Engineer: How does a small helical binder cover a site where greasy side chains lie among polar and charged ones, without burying groups that would rather stay in water? The target is an alpha/beta fold hydrolase from Flavobacteriaceae.

Its sequence is: MKQAVYFIPGMSASSKIFERIHLPKHLYDVYYLDWLQPLDSKEPLAKYIDRLLLQIQHPNPIVVGVSFGGIIAQEIALKISTKQVIIISSIKHQQEKRPFFTFLVNTKLYRLYPPSLVNFLEKTIYSLSSKRIRKTLETYRTFLPIRNTVYTRWAIHTFLNWKCKQSVKLIHIHGTKDPILPHKYLSDFIEIKNGSHAMILTKSHTLQQLLLNKMA

The starting minibinder, 70 residues long, is: MTAEEIRERRRRNRLLRLLFDIHEGGYLNIGGALKTLAKFLRVARSDDDDDDDADDDDVDRDEERLRRRR

Backbone model:
Amino acid sequence: MKQAVYFIPGMSASSKIFERIHLPKHLYDVYYLDWLQPLDSKEPLAKYIDRLLLQIQHPNPIVVGVSFGGIIAQEIALKISTKQVIIISSIKHQQEKRPFFTFLVNTKLYRLYPPSLVNFLEKTIYSLSSKRIRKTLETYRTFLPIRNTVYTRWAIHTFLNWKCKQSVKLIHIHGTKDPILPHKYLSDFIEIKNGSHAMILTKSHTLQQLLLNKMA
Amino acid sequence: MTAEEIRERRRRNRLLRLLFDIHEGGYLNIGGALKTLAKFLRVARSDDDDDDDADDDDVDRDEERLRRRR
Repeated sequence: MKQAVYFIPGMSASSKIFERIHLPKHLYDVYYLDWLQPLDSKEPLAKYIDRLLLQIQHPNPIVVGVSFGGIIAQEIALKISTKQVIIISSIKHQQEKRPFFTFLVNTKLYRLYPPSLVNFLEKTIYSLSSKRIRKTLETYRTFLPIRNTVYTRWAIHTFLNWKCKQSVKLIHIHGTKDPILPHKYLSDFIEIKNGSHAMILTKSHTLQQLLLNKMA
Repeated sequence: MTAEEIRERRRRNRLLRLLFDIHEGGYLNIGGALKTLAKFLRVARSDDDDDDDADDDDVDRDEERLRRRR
């Protein structure tokens, strides 16, 4: 029986972000855990994970998560036996968050975030852009398609308030140029020089080789 | 694939990276997202002359040039 590998995308992303990662099919059966719609914007993470686990039909899987998906991967590993947890462009403890995130949580200012802000930024970019740039915007939307208010509020709240209650054994891969989760707040990770938050797409060859090495 | 096709693909990937940073920053790092938007608009307005101001690969190129001076 081949080793099952589950990939989990980041906030608002589809599993299409993994399209540039190719694992040998004679060694691995690859599955993708696209986001389930949360039941409401306040659904507890533990209950969300219980619902997501219904899609995992193989024992002792390898779980690979990007960004918010890395938090999901860690929470899965608290509930089922996993062979390996790999997180990419993510965090493994609340101390790895930017201090600004703590400020947002303590003041609750993140609750004022308008869910439409990203849509407004996209419309602005679209209206200012040439035909060539608009094609790139279409590609970007296929990678980051989730725009509904319930998911967006749930995801922001869940990510910002996440605390590691029990650490799991994992491999942490992170870029030195990630502006969303700066590497200076992290410990014990494999560094990807000049990797950004989107390095699953922009450093895909490097990450593919690293994954193959670590999964062996 | 021609040299021009390679440059166009790299430019698209750089713009794509900047769009990801704007999107995720819009949720988690609004100050960083606004800075990245300004960079995106500059890169989007620049034609082929923008090789020195590209994404992470351009930063590596600048660092390599600085090392060669010393």

Analyst: The structures and binding effects here all come from computation, so experiments might show something different. In the starting model, the binder's first helix makes most of the contacts, its second rests on target Ile125 and Ile133, and its third reaches target Lys203. Each trial is built on and compared with the current lead, initially this design.

Engineer: What does Leu16Phe/Leu19Thr do to the binder?

Analyst: Predicted affinity falls sharply. Both leucines sit in the first helix: Leu16 lies against target Tyr140 and Phe143, and Leu19 among target Ile125, Thr136, Leu137 and Tyr140. The variant has no reliable modelled placement, so its contacts are unknown. Phenylalanine may crowd one spot, or the smaller, polar threonine may underfill the other.

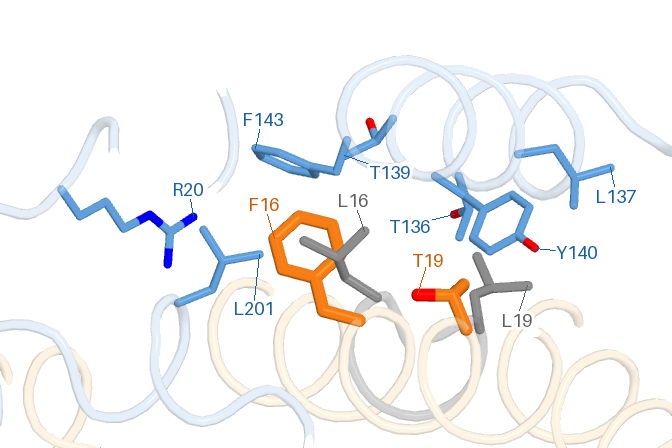
Leu16Phe/Leu19Thr, with old side chains in gray, new ones in orange, and target residues including Leu137, Tyr140 and Phe143 in blue. In every panel, a dashed line is a polar contact in that particular model; the description keeps to bonds found in a majority of the models.

Engineer: What about Glu8Arg/Phe40Met?

Analyst: Predicted affinity is lower. Glu8, in the first helix, forms a salt bridge with target Arg132, while Phe40, in the second, covers target Ile125 and Ile133. The new pose is uncertain. Arginine would turn attraction into repulsion, and methionine swaps a rigid ring for a flexible chain, so either could contribute.

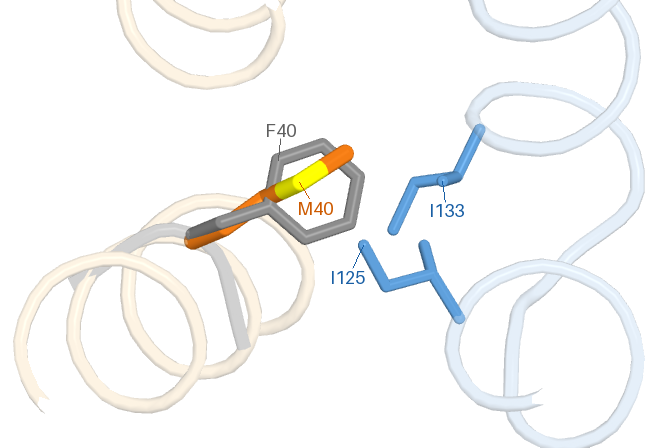
Phe40Met beside target Ile125 and Ile133.

Engineer: And Glu8Asp/Phe20Pro?

Analyst: Predicted affinity falls, and the variant cannot be placed with confidence. The lead's Phe20 nestles against target Ile17, Phe143, Leu144, Ala198 and Leu201. Proline lacks the backbone hydrogen a helix needs and may distort the first helix there. The shorter aspartate might also reach target Arg132 less easily.

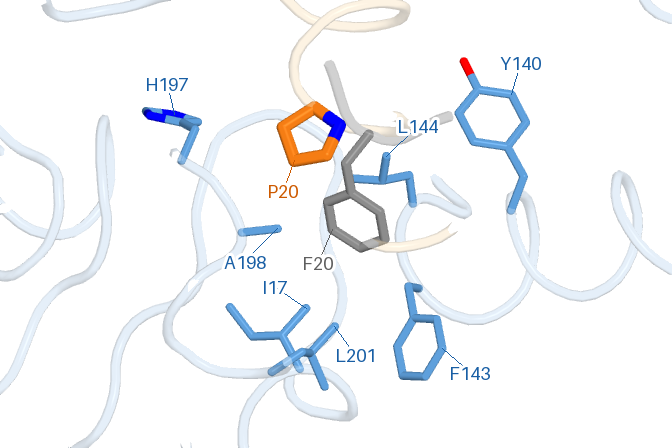
Phe20Pro with target Phe143, Leu144, Ala198 and Leu201.

Engineer: How does Leu19Ile/Arg67Glu fare?

Analyst: It has lower predicted affinity. Arg67, in the third helix, has no lasting target contact, which casts suspicion on the change to Leu19, beside target Leu137 and Tyr140. Isoleucine is similarly greasy but branches nearer the backbone and may fit less well. With paired substitutions and no dependable pose, that remains an inference.

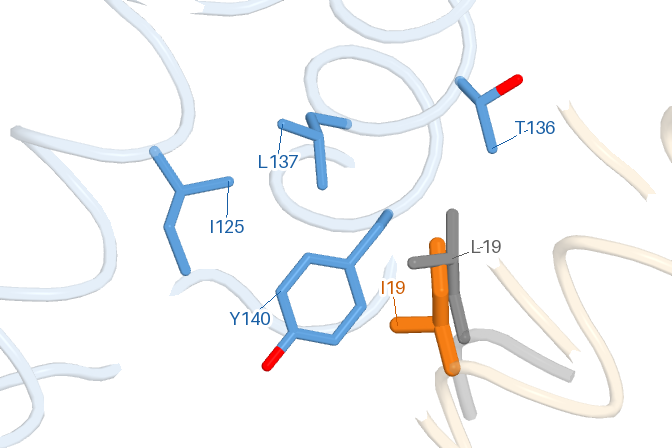
Leu19Ile among target Ile125, Thr136, Leu137 and Tyr140.

Engineer: What happens with Leu16Ser/Asp57Asn?

Analyst: Predicted affinity is far lower. Serine is probably too small and polar to replace Leu16 against target Tyr140 and Phe143. In the third helix, asparagine removes the charge that pairs Asp57 with target Lys203. Both losses are plausible, though the variant's contacts are unresolved.

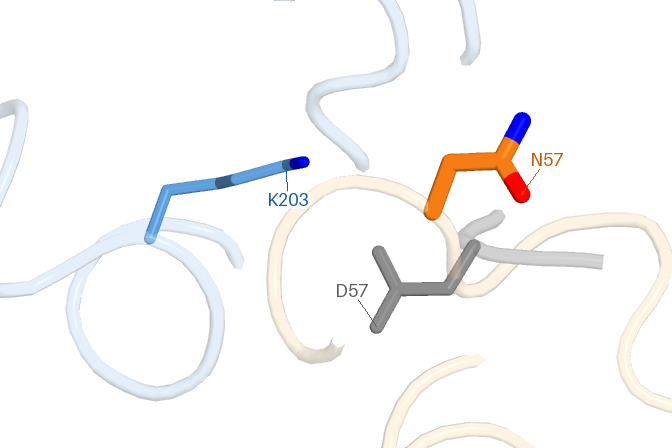
Asp57Asn near target Lys203, with the variant superimposed on the earlier design's pose.

Engineer: And with Arg17Leu/Leu19Val?

Analyst: Predicted affinity falls. Arg17, in the first helix, lies along target Ser196 and Thr202, polar neighbours that may suit leucine poorly. Valine shortens the side chain that reaches target Ile125 and Leu137. No trustworthy pose emerges to check either idea.

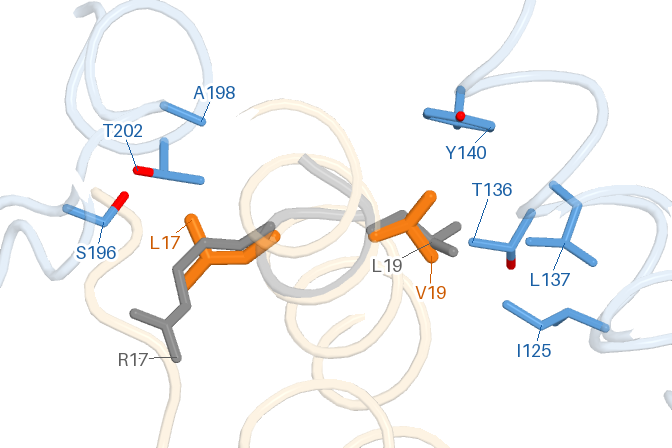
Arg17Leu/Leu19Val with target Ile125, Leu137, Tyr140, Ser196 and Thr202.

Engineer: Where does Glu24Lys/Phe40Leu land?

Analyst: Its predicted affinity is lower than the current lead's. Glu24, in the first helix, touches target Ile180 and His197, where a longer, positive side chain may be unwelcome. Leucine may also cover target Ile125 and Ile133 less fully than Phe40 does. How this variant sits is unclear.

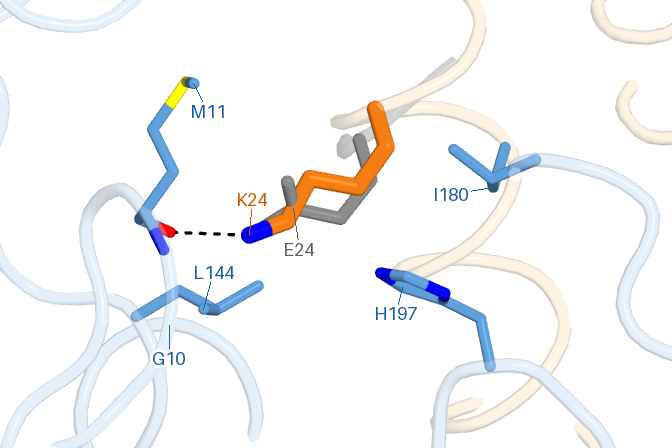
Glu24Lys near target Met11, Ile180 and His197.

Engineer: What comes of Leu16Ile/Leu37Lys?

Analyst: Lower predicted affinity, with no settled pose. Leu37, in the second helix, leans on target Ile125, so lysine would bring a charge to a nonpolar contact. Isoleucine changes the shape that binder position 16 presents to target Tyr140 and Phe143. The trial cannot separate these effects.

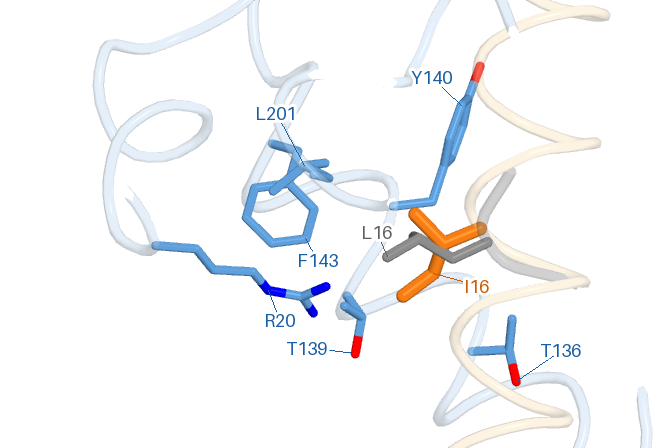
Leu16Ile beside target Tyr140 and Phe143.

Engineer: How about Leu28Asp/Asp60Ile?

Analyst: Predicted affinity falls. Leu28 ends the first helix in a hydrophobic patch of target Phe101, Phe159, Leu160 and Ile180, whereas Asp60, in the third, has no consistent target partner. The cost of stripping water from a carboxylate in that patch is a likely explanation, although the variant's placement is unreliable.

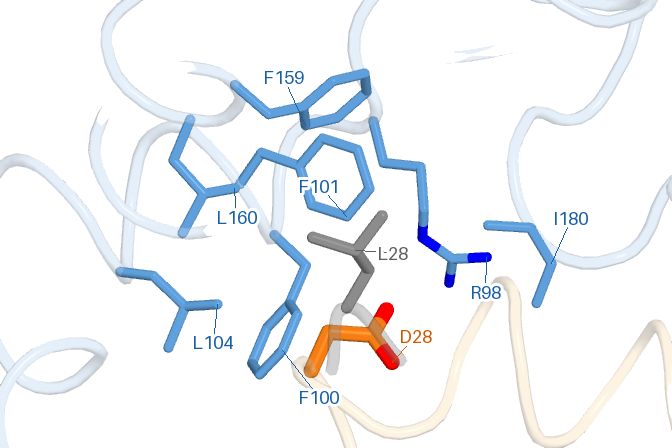
Leu28Asp with target Phe101, Phe159, Leu160 and Ile180, the variant overlaid on the earlier design's pose.

Engineer: What does Gly25Phe/Asp56Asn give?

Analyst: Predicted affinity rises, and this becomes the current lead. Gly25, in the first helix, only grazes target Ile180, while phenylalanine lies against both Pro179 and Ile180. In the third helix, Asn56 brushes target Thr202, where aspartate has no stable contact. Binder Phe20 also gains contact with target Tyr140, and binder Asn29 with target Phe100. Added nonpolar burial by the ring seems plausible, but neither substitution is tested alone.

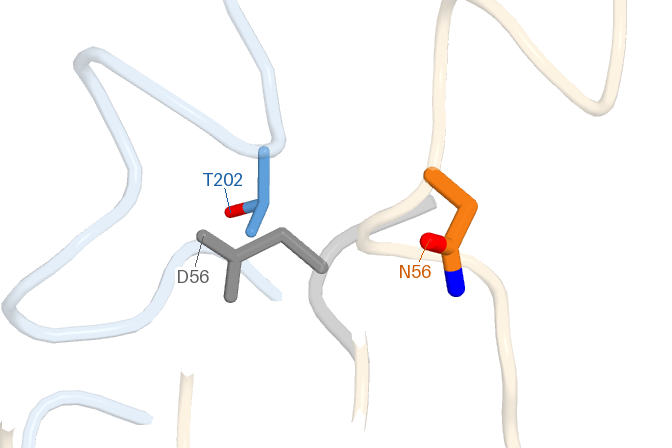
Asp56Asn near target Thr202, with the old binder superimposed on the new pose.

Engineer: From that lead, what does Leu19Lys/Leu28Gln do?

Analyst: Predicted affinity falls steeply, and no convincing pose remains. Leu19 would give way to a charge beside target Ile125 and Leu137, and Leu28 to a polar amide against target Phe101, Phe159 and Leu160. Both patches probably prefer hydrocarbon, which agrees with the earlier trials at these positions.

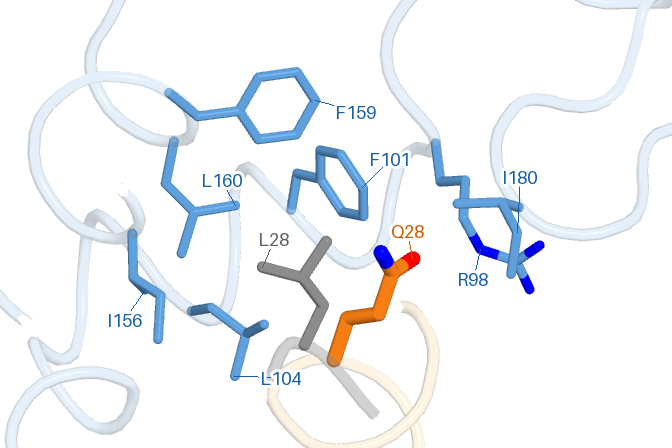
Leu28Gln among target Phe101, Phe159 and Leu160.

Engineer: And Phe25Asn/Arg61Glu?

Analyst: That pair gives lower predicted affinity. Asn25 keeps contact with target Ile180 but loses Pro179. Arg61, in the third helix, rests on target His205, a contact glutamate does not hold. Nearby, binder Asp57 loses its contacts with target Thr202, Lys203 and Thr206, while binder Asp58 picks up Thr202 and Lys203. Binder Arg12 also gains target Thr136. Either the lost ring or the rearranged third-helix contacts could be responsible.

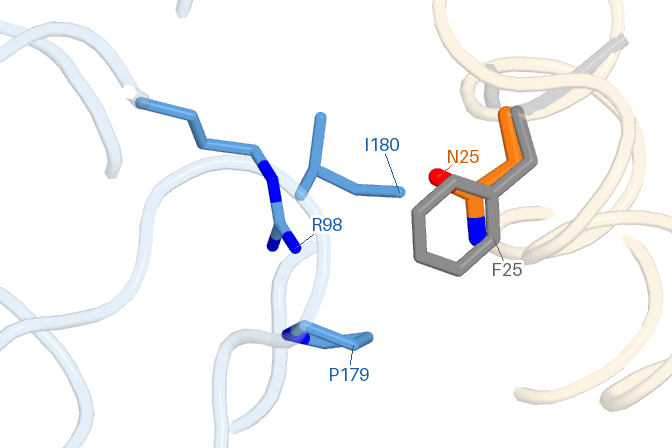
Phe25Asn with target Arg98, Pro179 and Ile180.

Engineer: What happens with Phe20Ile/Asn29Asp?

Analyst: Predicted affinity is higher, and both substitutions carry forward into the current lead. Asp29, in the loop after the first helix, keeps asparagine's contact with target Phe100 and adds a salt bridge to target Arg98. Ile20 retains target Leu144 and Ala198 but gives up Tyr140, Phe143 and Leu201, and binder Glu24 loses target His197. The new charge pair may outweigh the lost packing, though the contacts do not show whether isoleucine itself helps.

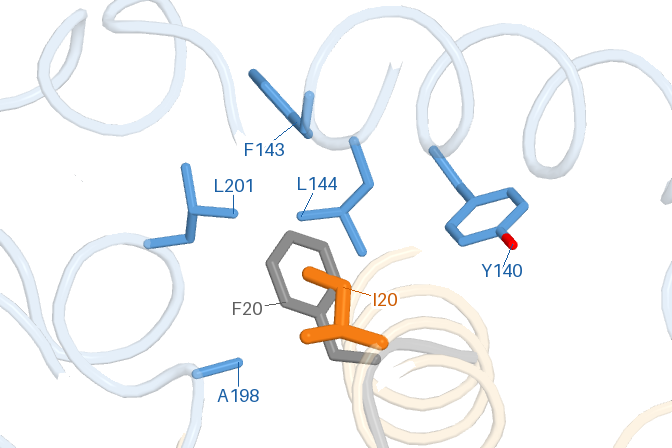
Phe20Ile with target Tyr140, Phe143, Leu144, Ala198 and Leu201.

Engineer: How does His23Ile/Gly26Phe fare?

Analyst: Predicted affinity is much lower. Both positions lie in the first helix. His23 touches target Val118, Tyr140 and Leu144 and hydrogen bonds to Tyr140, which an isoleucine side chain cannot do. Gly26 lightly meets target Tyr113, Leu117, Val118 and Leu121, perhaps leaving no room for a ring. Without a credible new pose, both explanations are tentative.

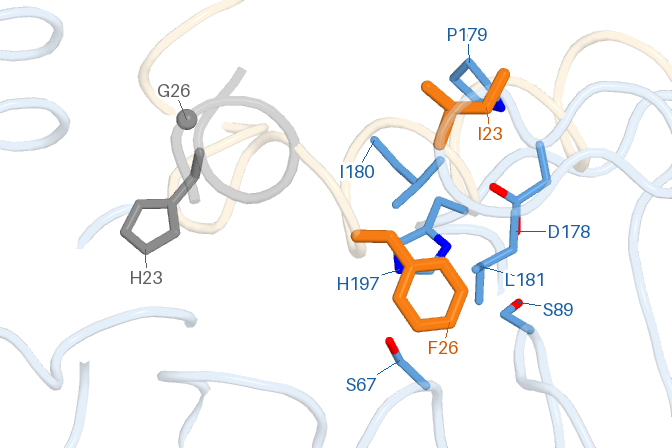
His23Ile/Gly26Phe overlaid on the earlier design's pose, with target residues including Pro179, Ile180 and His197.

Engineer: What about Leu15Lys/Ala44Glu?

Analyst: Predicted affinity is about the same, so the current lead stays. In the second helix, Glu44 keeps alanine's contact with target Ile133, adds Ser129 and Ser130, and hydrogen bonds to Ser130 and, through its backbone, Arg132. In the first helix, Leu15 only skims target Ile133 and Thr136. Lysine there rests on Ile133 but puts its charge near target Arg132, while a similar repulsion from binder Arg11 disappears. Gains and costs may cancel: extra hydrogen bonds need not raise predicted affinity.

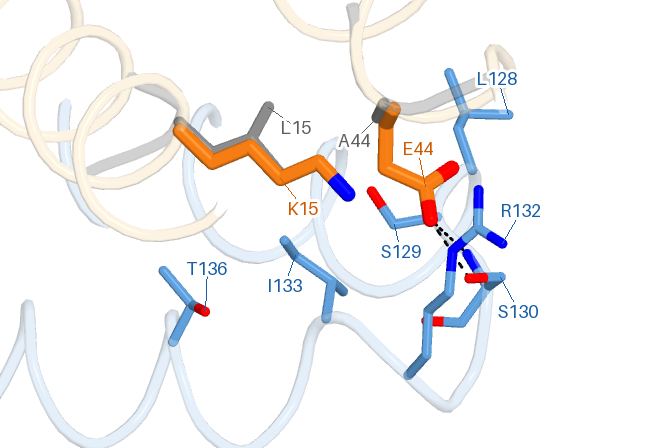
Leu15Lys/Ala44Glu with target Ser129, Ser130, Arg132 and Ile133.

Engineer: And Leu15Ile/Glu24Ile?

Analyst: Predicted affinity rises, making this the current lead. Ile15 settles against target Thr136, which leucine only skims. Ile24 touches target Ile180 as glutamate does, but presumably costs less to remove from water. Elsewhere, binder His23 gains target Arg147, binder Tyr27 loses target Ser12, and binder Asp58 loses a hydrogen bond to target Ser204. The credit belongs to the pair.

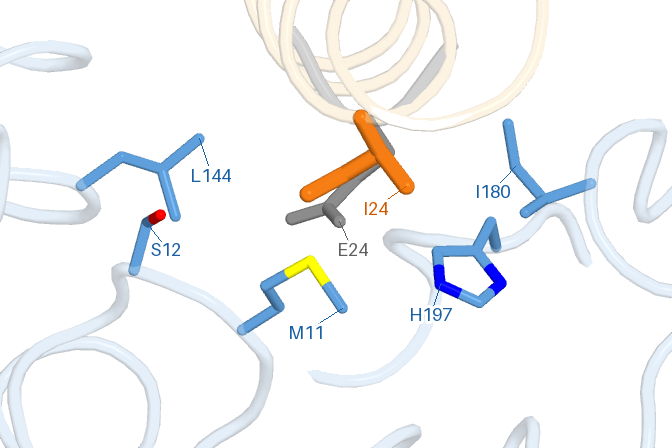
Glu24Ile near target Met11, Leu144, Ile180 and His197.

Engineer: Which design is best overall?

Analyst: That one, with far higher predicted affinity than the start. It carries Leu15Ile/Phe20Ile/Glu24Ile/Gly25Phe/Asn29Asp/Asp56Asn, and its interface is modelled with confidence.

Its sequence is: MTAEEIRERRRRNRILRLLIDIHIFGYLDIGGALKTLAKFLRVARSDDDDDDDADNDDVDRDEERLRRRR

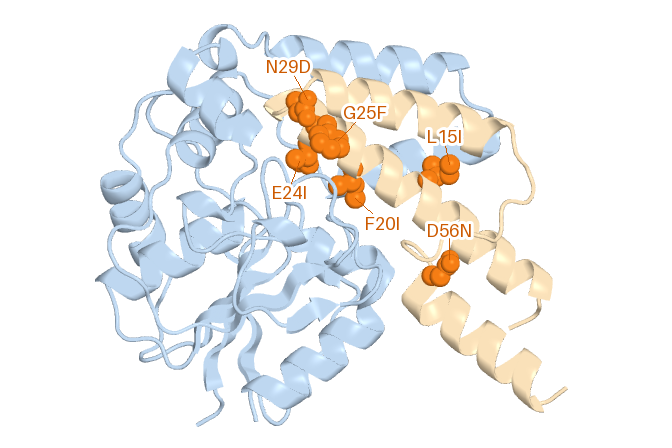
The final complex, with the target in pale blue, the binder in pale orange, and side chains that differ from the start as orange spheres.

Engineer: So what does this target want from a binder?

Analyst: The predictions favor a largely nonpolar face on the first helix. That means Leu16 against target Tyr140 and Phe143, Leu19 against target Ile125 and Leu137, and Leu28 against target Phe101, Phe159 and Leu160. Isoleucine suits binder positions 15, 20 and 24, and Phe25 covers target Pro179 and Ile180. Binder Tyr27 lies against target Tyr113, Val118 and Ile156, though no trial tests it. From the second helix, Leu37 and Phe40 extend the cover over target Ile125.

Polar groups are favored where they have partners: binder His23 with target Tyr140, binder Asp29 with target Arg98, and binder Asp57 and Arg61 with target Thr206 and His205, respectively. The predictions argue against proline within the first helix, polar or charged replacements for the interface leucines, and possibly bulk at binder position 26. Even isoleucine at binder positions 16 or 19 appears only in variants with lower predicted affinity. Since every trial pairs substitutions, each single-position preference remains an inference.